An arginine on one of the target's helices, met by several parts of the starting binder at once, is the most distinctive residue of this site. The target is an HTH TetR-type domain-containing protein, and the binder is a 73-residue minibinder. All structures and effects on binding described here come from computation, not measurement.

Target sequence: MKRQRLTREQSKDQTRQRLLDAAQAIFMKKGFVAASVEDIAGAAGYTRGAFYSNFRSKNELFLELLRSDHEIMQMGLHAIFENATSREEMEERVLRYYSNLHRENKCFLLWVEAKLLAVRDGRFRIRFNAFMHEKLEQLSAYIREFSTRVGTPLPLPAETLAMGLMGLCDGVQFFYTVDPQNVSSEMAETVLAGFFARVVFGRDP

Starting binder sequence: MRDYSDEEREDLAILDAIEDAYFESGGDVDNATDAEMIEFMKTPEYKEVAAKKGLPVSSPADYYERKVRAEAE

Structure prediction before any mutation:
Amino acid sequence: MKRQRLTREQSKDQTRQRLLDAAQAIFMKKGFVAASVEDIAGAAGYTRGAFYSNFRSKNELFLELLRSDHEIMQMGLHAIFENATSREEMEERVLRYYSNLHRENKCFLLWVEAKLLAVRDGRFRIRFNAFMHEKLEQLSAYIREFSTRVGTPLPLPAETLAMGLMGLCDGVQFFYTVDPQNVSSEMAETVLAGFFARVVFGRDP
Amino acid sequence: MRDYSDEEREDLAILDAIEDAYFESGGDVDNATDAEMIEFMKTPEYKEVAAKKGLPVSSPADYYERKVRAEAE
Repeated sequence: MKRQRLTREQSKDQTRQRLLDAAQAIFMKKGFVAASVEDIAGAAGYTRGAFYSNFRSKNELFLELLRSDHEIMQMGLHAIFENATSREEMEERVLRYYSNLHRENKCFLLWVEAKLLAVRDGRFRIRFNAFMHEKLEQLSAYIREFSTRVGTPLPLPAETLAMGLMGLCDGVQFFYTVDPQNVSSEMAETVLAGFFARVVFGRDP
Repeated sequence: MRDYSDEEREDLAILDAIEDAYFESGGDVDNATDAEMIEFMKTPEYKEVAAKKGLPVSSPADYYERKVRAEAE
């Protein structure tokens, strides 16, 4: 079997992805502050110079890692709106998607660490806040599309619902992560299902 | 309320320009202090980059002080 030769751009993309994967593992193990560029490059099988050929800083890599994690979530939501054929199917798939987040978000602690960094580092904060505003607008757009597709007016502005959903998901994941003996998967799922049924979908209790 | 999206785009563009230029000059972006970044924004090297990118910043050091440094305190 003949291996296809990578272009220069494809080879650089592969290197960036290997650095991101290594950084994710190192950040989860040591934390963002304690992780060095040398740690990341070495774990990926590259030099410090190869790191700086792809990223100007550890902060830049960190934001790209968070953006990559967010893009995976966006793909899941996009697939629901592309493939669901009825209101009932769309509601069911949205509920299933969010009910599984607390089990499937391997990067939750990275997001917590990013919030702490944003409080303490003004250059990171400006970029992080811009990214969070982008996330809020993207989720708002999906909520508006849901309302249009199902023909049901939203009970609150889409941006308000999006902010509530983001906050609720973060809170549920925090409790599940730090106190799993007292916050079961079933409890987490019930909270999210209740929010969707009564608030987002507008169903009468 | 101000157009928050336009202001964010300008802030991101300024930040990208200064960090790109600082990095290309051999600077350590991860460890750069706010004072070092403010002094760099006064240099001809930064001004050349800002001109190439068409950044409409009349006093970039004062802008940076207000947006980045003041809120970190």

That arginine is target Arg123, and its helix also presents Ile126, Arg127, Ala130 and His133. A second target patch comprises Tyr52, Arg56, Ser57 and Lys58. Each trial mutates the binder and is compared with the template, the best design so far, which is initially the starting sequence.

## Trial 1: Tyr4 and Glu19

What does Y4N + E19Q do in the binder's first helix?

Prediction: The calculation strongly disfavors the pair. Binder Tyr4 rests against target His133, whereas Asn4 finds no lasting partner. Binder Glu19 forms salt bridges with target Arg123 and Arg127, which the neutral Gln19 only grazes. Losing the negative charge between these arginines is a plausible cause, although the mutations are not tested separately.

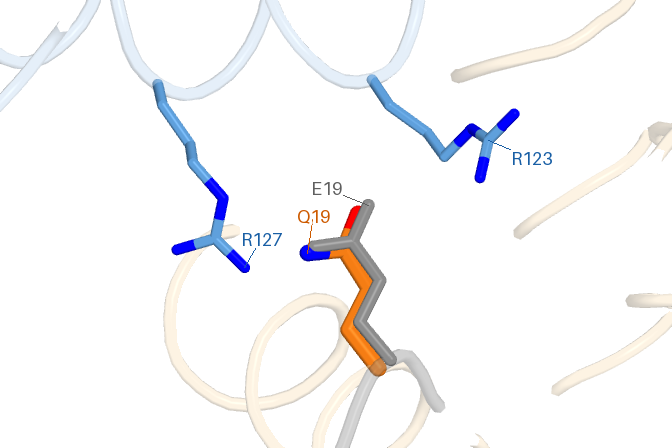
E19Q beside target Arg123 and Arg127, with the old side chain in gray, the new one in orange and target residues in blue. Dashes in these pictures mark polar contacts in a single prediction; a bond that most other predictions lack is treated as absent in the text.

## Trial 2: Val29

How does V29E fare in the loop after the first helix?

Prediction: It is disfavored. Binder Val29 lies against target Ser57. Glu29 keeps that contact and hydrogen bonds to target Tyr52 and the Lys58 backbone, while binder Asp30 gains a salt bridge with target Arg48. However, Asp30 gives up its contact with Ser57 and its own bond to the Lys58 backbone, and binder Phe23 leaves Tyr52. The new polar contacts apparently do not repay those they displace.

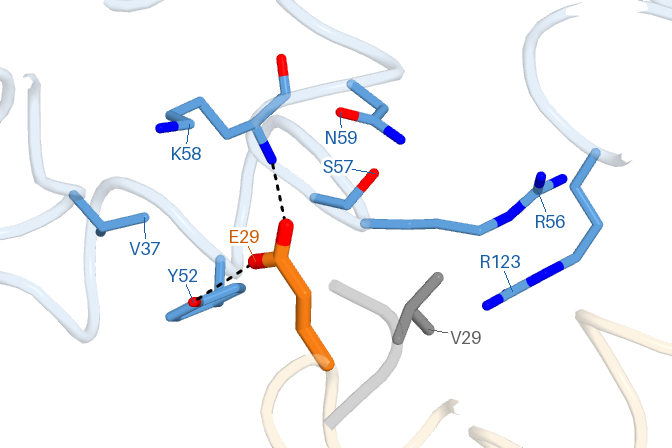
V29E among target residues including Tyr52, Ser57 and Lys58.

## Trial 3: Val29 and Met37

What happens with V29I + M37F?

Prediction: The calculation has no real preference, and the template stays. Binder Ile29 keeps the loop against target Ser57 and adds a backbone hydrogen bond to target Arg123. In the second helix, Phe37 leans on Arg123, which Met37 only brushes. Both residues remain hydrophobic and seem to be tolerated together, but their added contacts bring no evident gain.

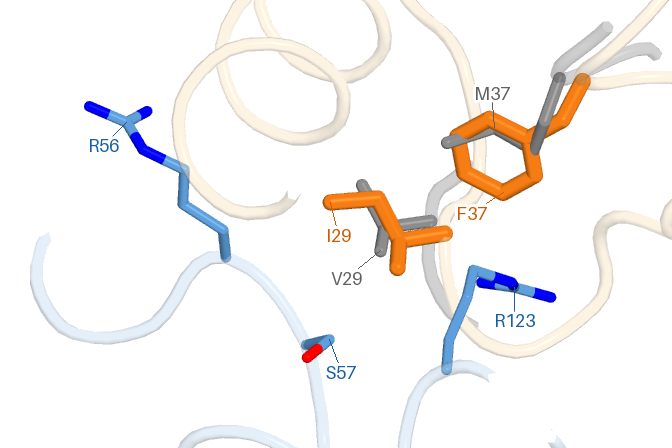
V29I + M37F with target Arg56, Ser57 and Arg123.

## Trial 4: Glu19 and Ala32

How is E19W + A32P received?

Prediction: This combination is heavily disfavored. The model cannot place the binder reliably, so its new contacts are unknown. Tryptophan lacks the charge with which binder Glu19 pairs with target Arg123 and Arg127. Proline restricts the loop where the backbone of binder Ala32 hydrogen bonds to Arg123. Either change could unsettle the interface.

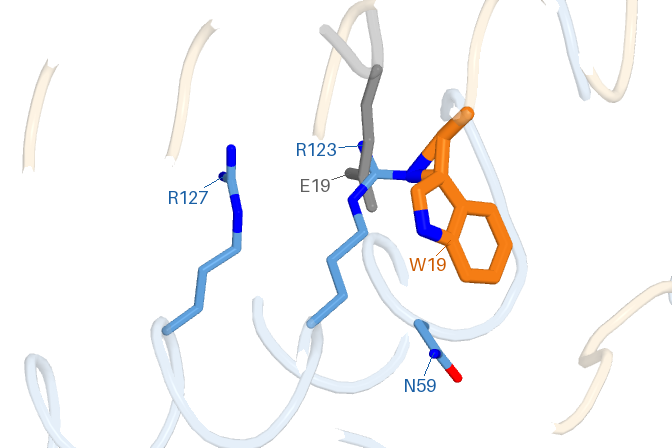
E19W with target Asn59, Arg123 and Arg127.

## Trial 5: Glu19 and Val29

What follows from E19R + V29T?

Prediction: The result is strongly disfavored, with no dependable binding arrangement to inspect. Binder Arg19 would put a positive charge where glutamate pairs with target Arg123 and Arg127, so repulsion is a reasonable suspicion. Binder Thr29 resembles valine in shape but brings a hydroxyl to the position beside target Ser57, and its share of the effect is unknown.

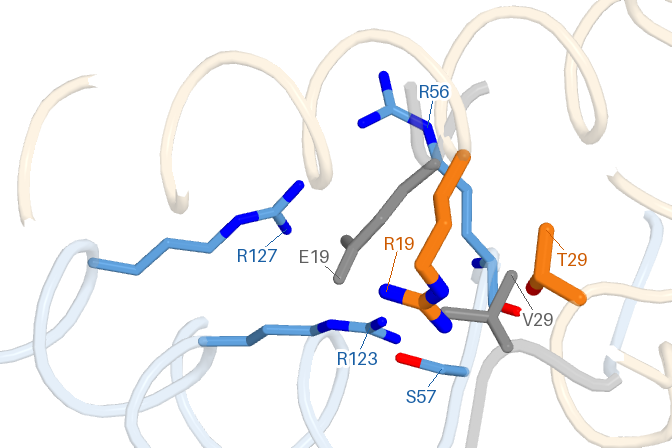
E19R + V29T with target Arg56, Ser57, Arg123 and Arg127.

## Trial 6: Glu19 and Val29 again

What about two aromatic residues, E19W + V29F?

Prediction: The calculation disfavors them by a wide margin. Binder Trp19 lies against target Arg123 and Arg127 without the salt bridges. Binder Phe29 spreads from target Ser57 to Arg56 and gains a backbone hydrogen bond to Arg123. Elsewhere, binder Glu71 reaches target Ile126 and Asn129, but binder Glu8, Leu15 and Asp30 lose contact with target His133, Arg127 and Lys58, respectively. Every replacement of Glu19 removes its negative charge and accompanies a large predicted loss, which suggests that the charge matters, though a second mutation is always present.

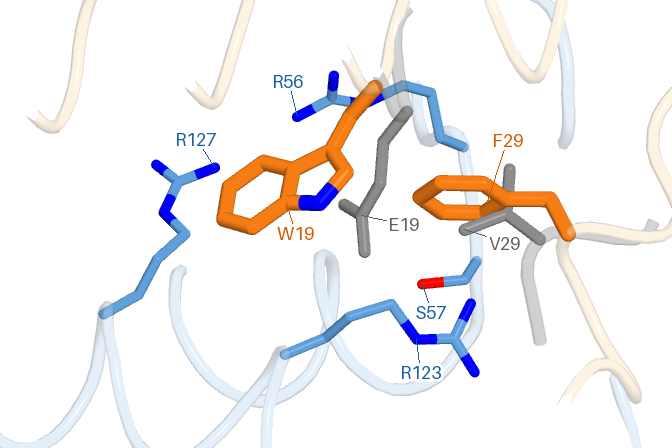
E19W + V29F with target Arg56, Ser57, Arg123 and Arg127.

## Trial 7: Leu12 and Lys67

How does L12F + K67I compare with the template?

Prediction: It is sharply disfavored. Binder Leu12 fits against target Arg127 and Ala130, while Phe12 leaves both and only skims target Ile126. In the fourth helix, Ile67 makes fuller contact with Ile126 than Lys67 does, but binder Leu15 loses that residue and binder Glu8 loses target His133. The ring may fit poorly in leucine's place, or Ile67 may disturb the first helix's seating.

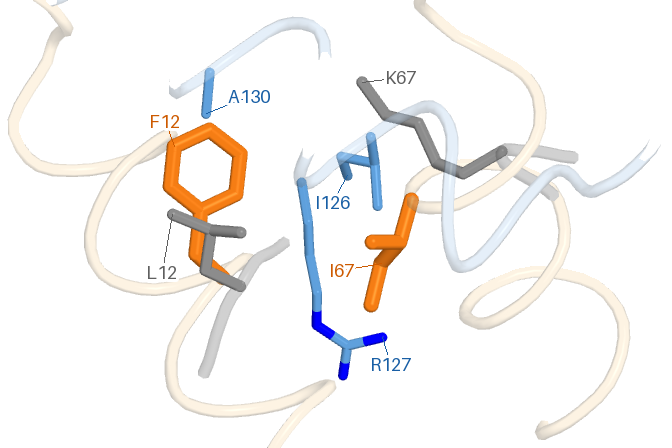
L12F + K67I with target Ile126, Arg127 and Ala130.

## Trial 8: Leu15

What is the effect of L15S alone?

Prediction: The calculation disfavors it. Binder Leu15 nestles among target Arg123, Ile126 and Arg127, whereas Ser15 keeps only the backbone hydrogen bond to Arg127. Arginine has a hydrocarbon stem beneath its charged tip, so these target residues can offer a nonpolar surface that serine is probably too small and polar to cover.

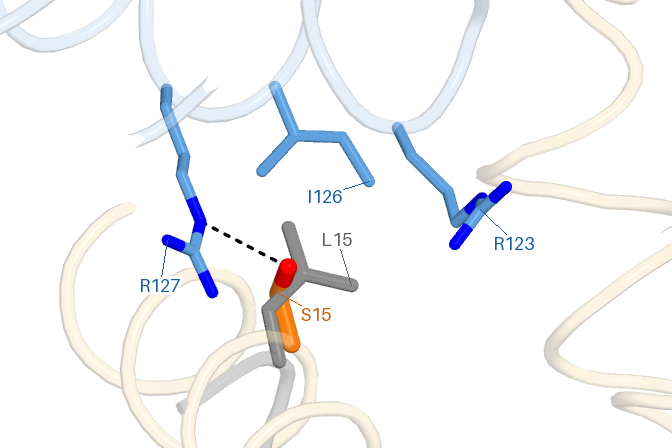
L15S with target Arg123, Ile126 and Arg127.

## Trial 9: Leu12 and Ala32

Where does L12R + A32L leave the design?

Prediction: The pair is disfavored. Binder Arg12 retains target Ala130 and forms a salt bridge with target Glu134, but drops leucine's contact with target Arg127. Binder Leu32 keeps the backbone hydrogen bond to target Arg123 and also presses against it, while binder Tyr64 loses its hydrogen bond to that arginine. Both replacements of Leu12 give up Arg127, a possible common cost, though neither is tested alone.

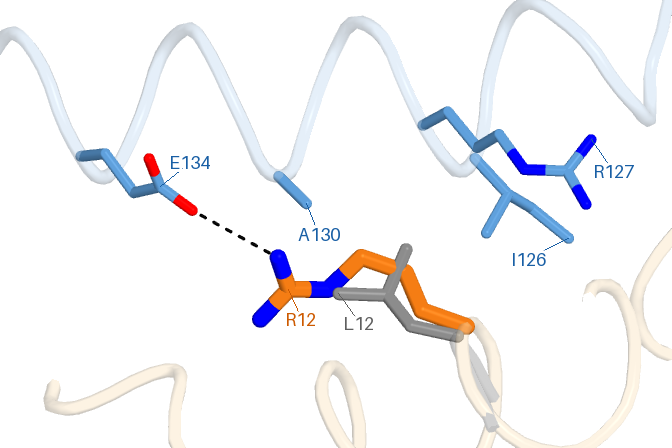
L12R with target Ile126, Arg127, Ala130 and Glu134.

## Trial 10: Glu8 and Asp11

What comes of E8Y + D11Y in the first helix?

Prediction: These tyrosines are strongly disfavored. Binder Glu8 touches target Ala130 and hydrogen bonds to target His133, while binder Asp11 has only marginal contact with target Ile126. Both new rings settle on Ile126 instead. Binder Asp34 gains a salt bridge with target Arg123, but binder Tyr64 loses its hydrogen bond there, and binder Val68 leaves target Gly122 and Arg123. Crowding around Ile126 may displace the fourth helix.

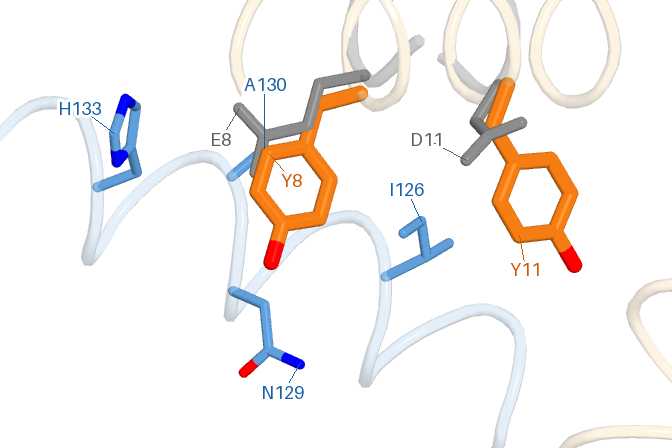
E8Y + D11Y with target Ile126, Asn129, Ala130 and His133.

## Trial 11: Tyr4 and Asp20

How does Y4R + D20S turn out?

Prediction: The calculation favors it, and both mutations enter the template. Binder Arg4 has no persistent contact to replace that of Tyr4 with target His133. Binder Ser20 hydrogen bonds to target Arg56 in place of the salt bridge made by Asp20. These contacts do not explain the gain, and neither mutation can be credited alone. Since Tyr4 can be lost here, Glu19 becomes the likelier source of the loss in trial 1.

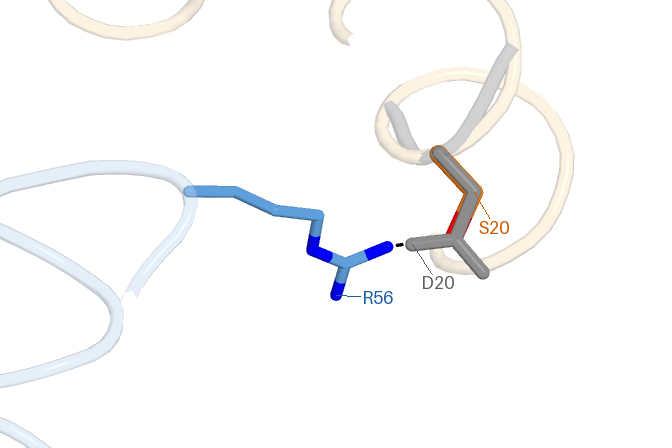
D20S beside target Arg56.

## Trial 12: Asp6

Does D6E make a difference?

Prediction: It is neither favored nor disfavored, so the template is unchanged. Neither aspartate nor glutamate at this position in the binder's first helix engages the target consistently. Little effect is expected from lengthening such a side chain while keeping its charge.

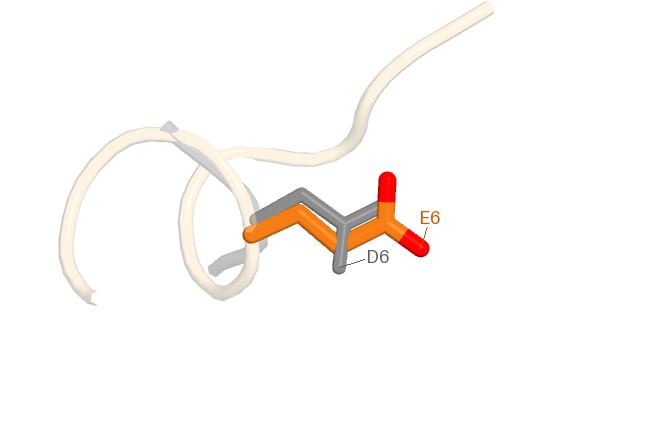
D6E, with no target residue near enough to be drawn.

## Trial 13: Asp11

What does D11M do by itself?

Prediction: Methionine is disfavored here. Binder Met11 lies against target Ile126, which Asp11 scarcely reaches. Although a hydrophobic pairing looks suitable, the design fares worse, and the contacts do not reveal why.

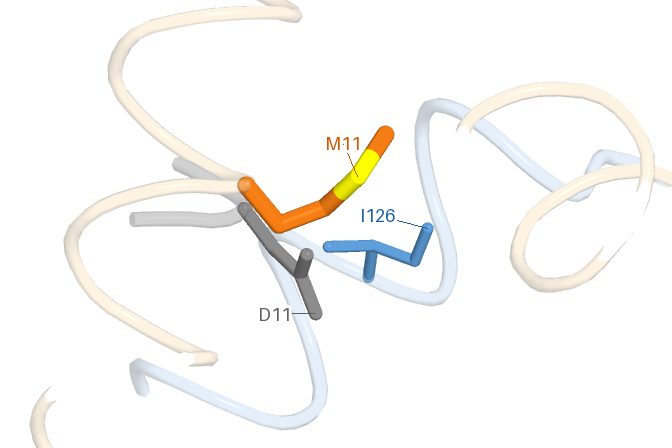
D11M beside target Ile126.

## Trial 14: Asp11 and Lys67

How does the calculation treat D11E + K67L?

Prediction: It disfavors the combination. Binder Glu11 loses aspartate's faint contact with target Ile126, while binder Leu67 and Leu12 both gain contact with that residue. Binder Leu15 loses its backbone hydrogen bond to target Arg127. Every replacement of Asp11 is longer and appears in a disfavored design, so a short side chain may suit the position, although Leu67 could be responsible here.

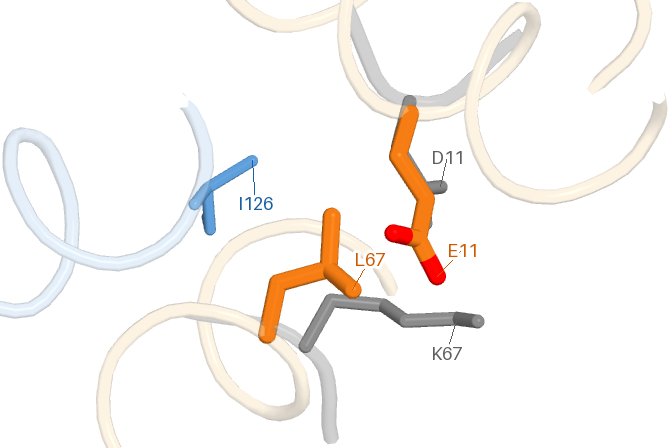
D11E + K67L near target Ile126.

## Trial 15: Asp30 and Tyr64

What is the outcome of D30L + Y64F?

Prediction: The pair is strongly disfavored. In the loop, binder Asp30 touches target Ser57 and Lys58 and hydrogen bonds to the backbone of Lys58 and Asn59, whereas Leu30 merely touches Asn59. Binder Phe64 lacks the hydroxyl of Tyr64 and loses the hydrogen bond to target Arg123. The binder shifts, parting its Val29 from Ser57 and its Val68 from Arg123, and its Leu15 loses the backbone bond to target Arg127. These polar groups probably help position the binder, but their separate contributions are unknown.

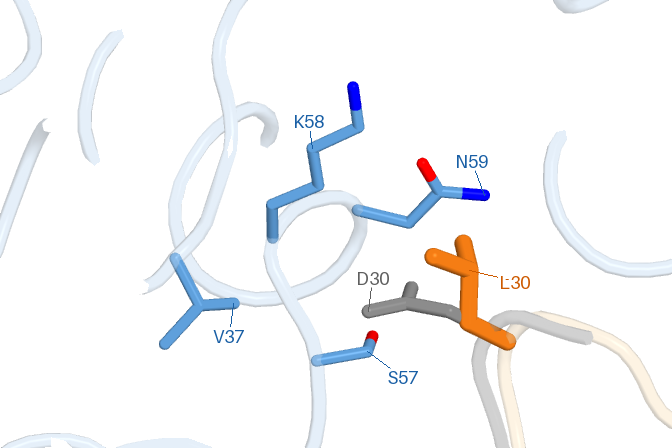
D30L with target Val37, Ser57, Lys58 and Asn59.

## Trial 16: Tyr63

What happens with Y63W in the fourth helix?

Prediction: Tryptophan is favored by the calculation and joins the template. Binder Tyr63 has no regular target partner, and Trp63 only just reaches target Ile126. Binder Leu12 gains contact with Ile126, while binder Leu15 loses its backbone hydrogen bond to target Arg127. The same two changes occur in the disfavored trial 14, so they cannot alone explain the gain. The larger ring may improve the binder's internal packing, but this is conjecture.

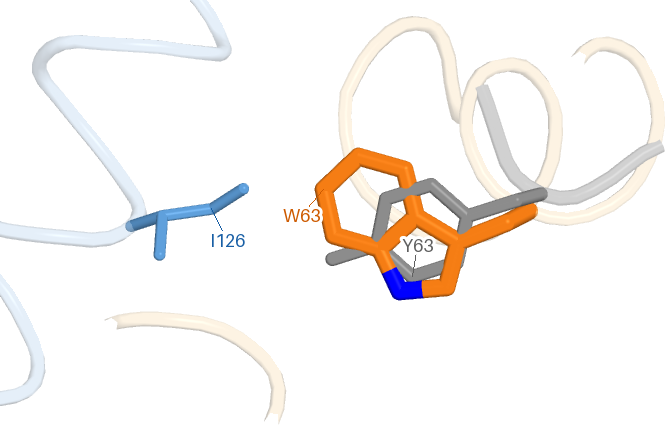
Y63W near target Ile126.

## Trial 17: Asp62 and Glu71

How does D62E + E71F fare?

Prediction: This pair is disfavored. Position 62, in the binder's fourth helix, stays clear of the target with either acid. In the closing loop, binder Phe71 meets target Arg125, where Glu71 has no stable contact. An aromatic ring can pair well with arginine, so the contacts leave the loss unexplained.

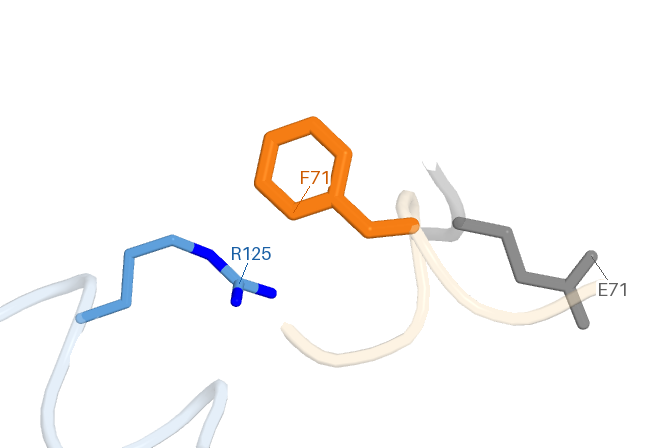
E71F beside target Arg125.

## Trial 18: Glu8 and Glu71

What does E8I + E71F give?

Prediction: The calculation disfavors it, and the template stays. Binder Ile8 still touches target Ala130 and His133 but lacks glutamate's hydrogen bond to the histidine, and binder Phe71 again meets target Arg125. Binder Ser5 gains a hydrogen bond to His133 and binder Asp16 a salt bridge with target Arg127, while binder Leu12 leaves target Ile126. Either the missing Glu8 bond or Phe71, shared with the previous trial, could be responsible.

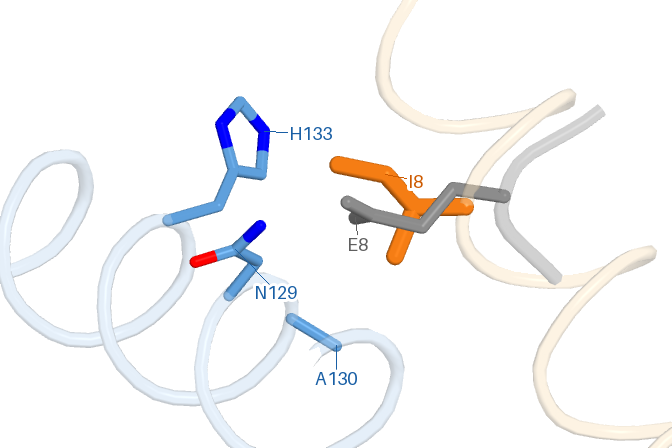
E8I with target Asn129, Ala130 and His133.

## The final design and the site

The best design carries Y4R + D20S + Y63W. The calculation strongly favors it over the start and models its interface with confidence.

Final binder sequence: MRDRSDEEREDLAILDAIESAYFESGGDVDNATDAEMIEFMKTPEYKEVAAKKGLPVSSPADWYERKVRAEAE

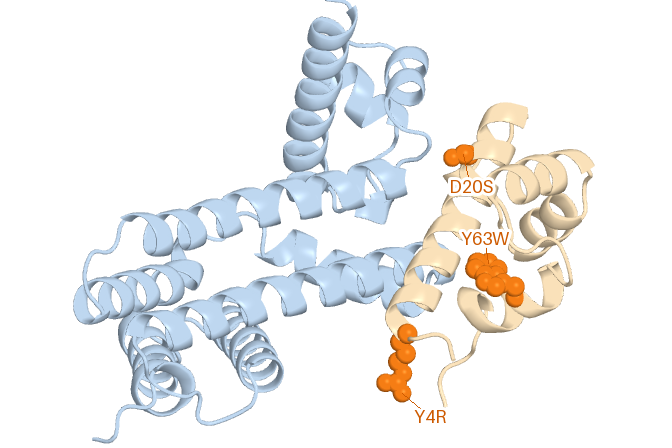
The final complex, with the target in pale blue, the binder in pale orange and side chains that differ from the start as orange spheres.

The predictions favor a binder that meets the target's arginines with both charge and nonpolar surface. Position 19 appears to need an acid between target Arg123 and Arg127, with leucines at 12 and 15 covering the arginine stems, Ile126 and Ala130. Binder Tyr64 and the backbones of Val29 and Ala32 hydrogen bond to Arg123, while binder Met37 and Val68 lie against it. Hydrogen bonding side chains also seem to suit position 8, facing target His133, and position 30, facing the backbone of target Lys58 and Asn59. On that second patch, binder Val29 rests on target Ser57, Phe23 covers target Tyr52 and Arg56, and Asp16 pairs with Arg56 in the final model.

The predictions also favor tryptophan at binder position 63, and arginine at 4 together with serine at 20, for reasons the contacts leave open. They argue against serine at 15, glutamate at 29 and methionine at 11. On the weaker evidence of paired mutations, they discourage removing the charge at 19, replacing Leu12, stripping the polar groups from 8, 30 and 64, or adding hydrophobic residues at 67 and 71. Added contacts often accompany worse predicted binding here, so each needs weighing against the contacts it displaces.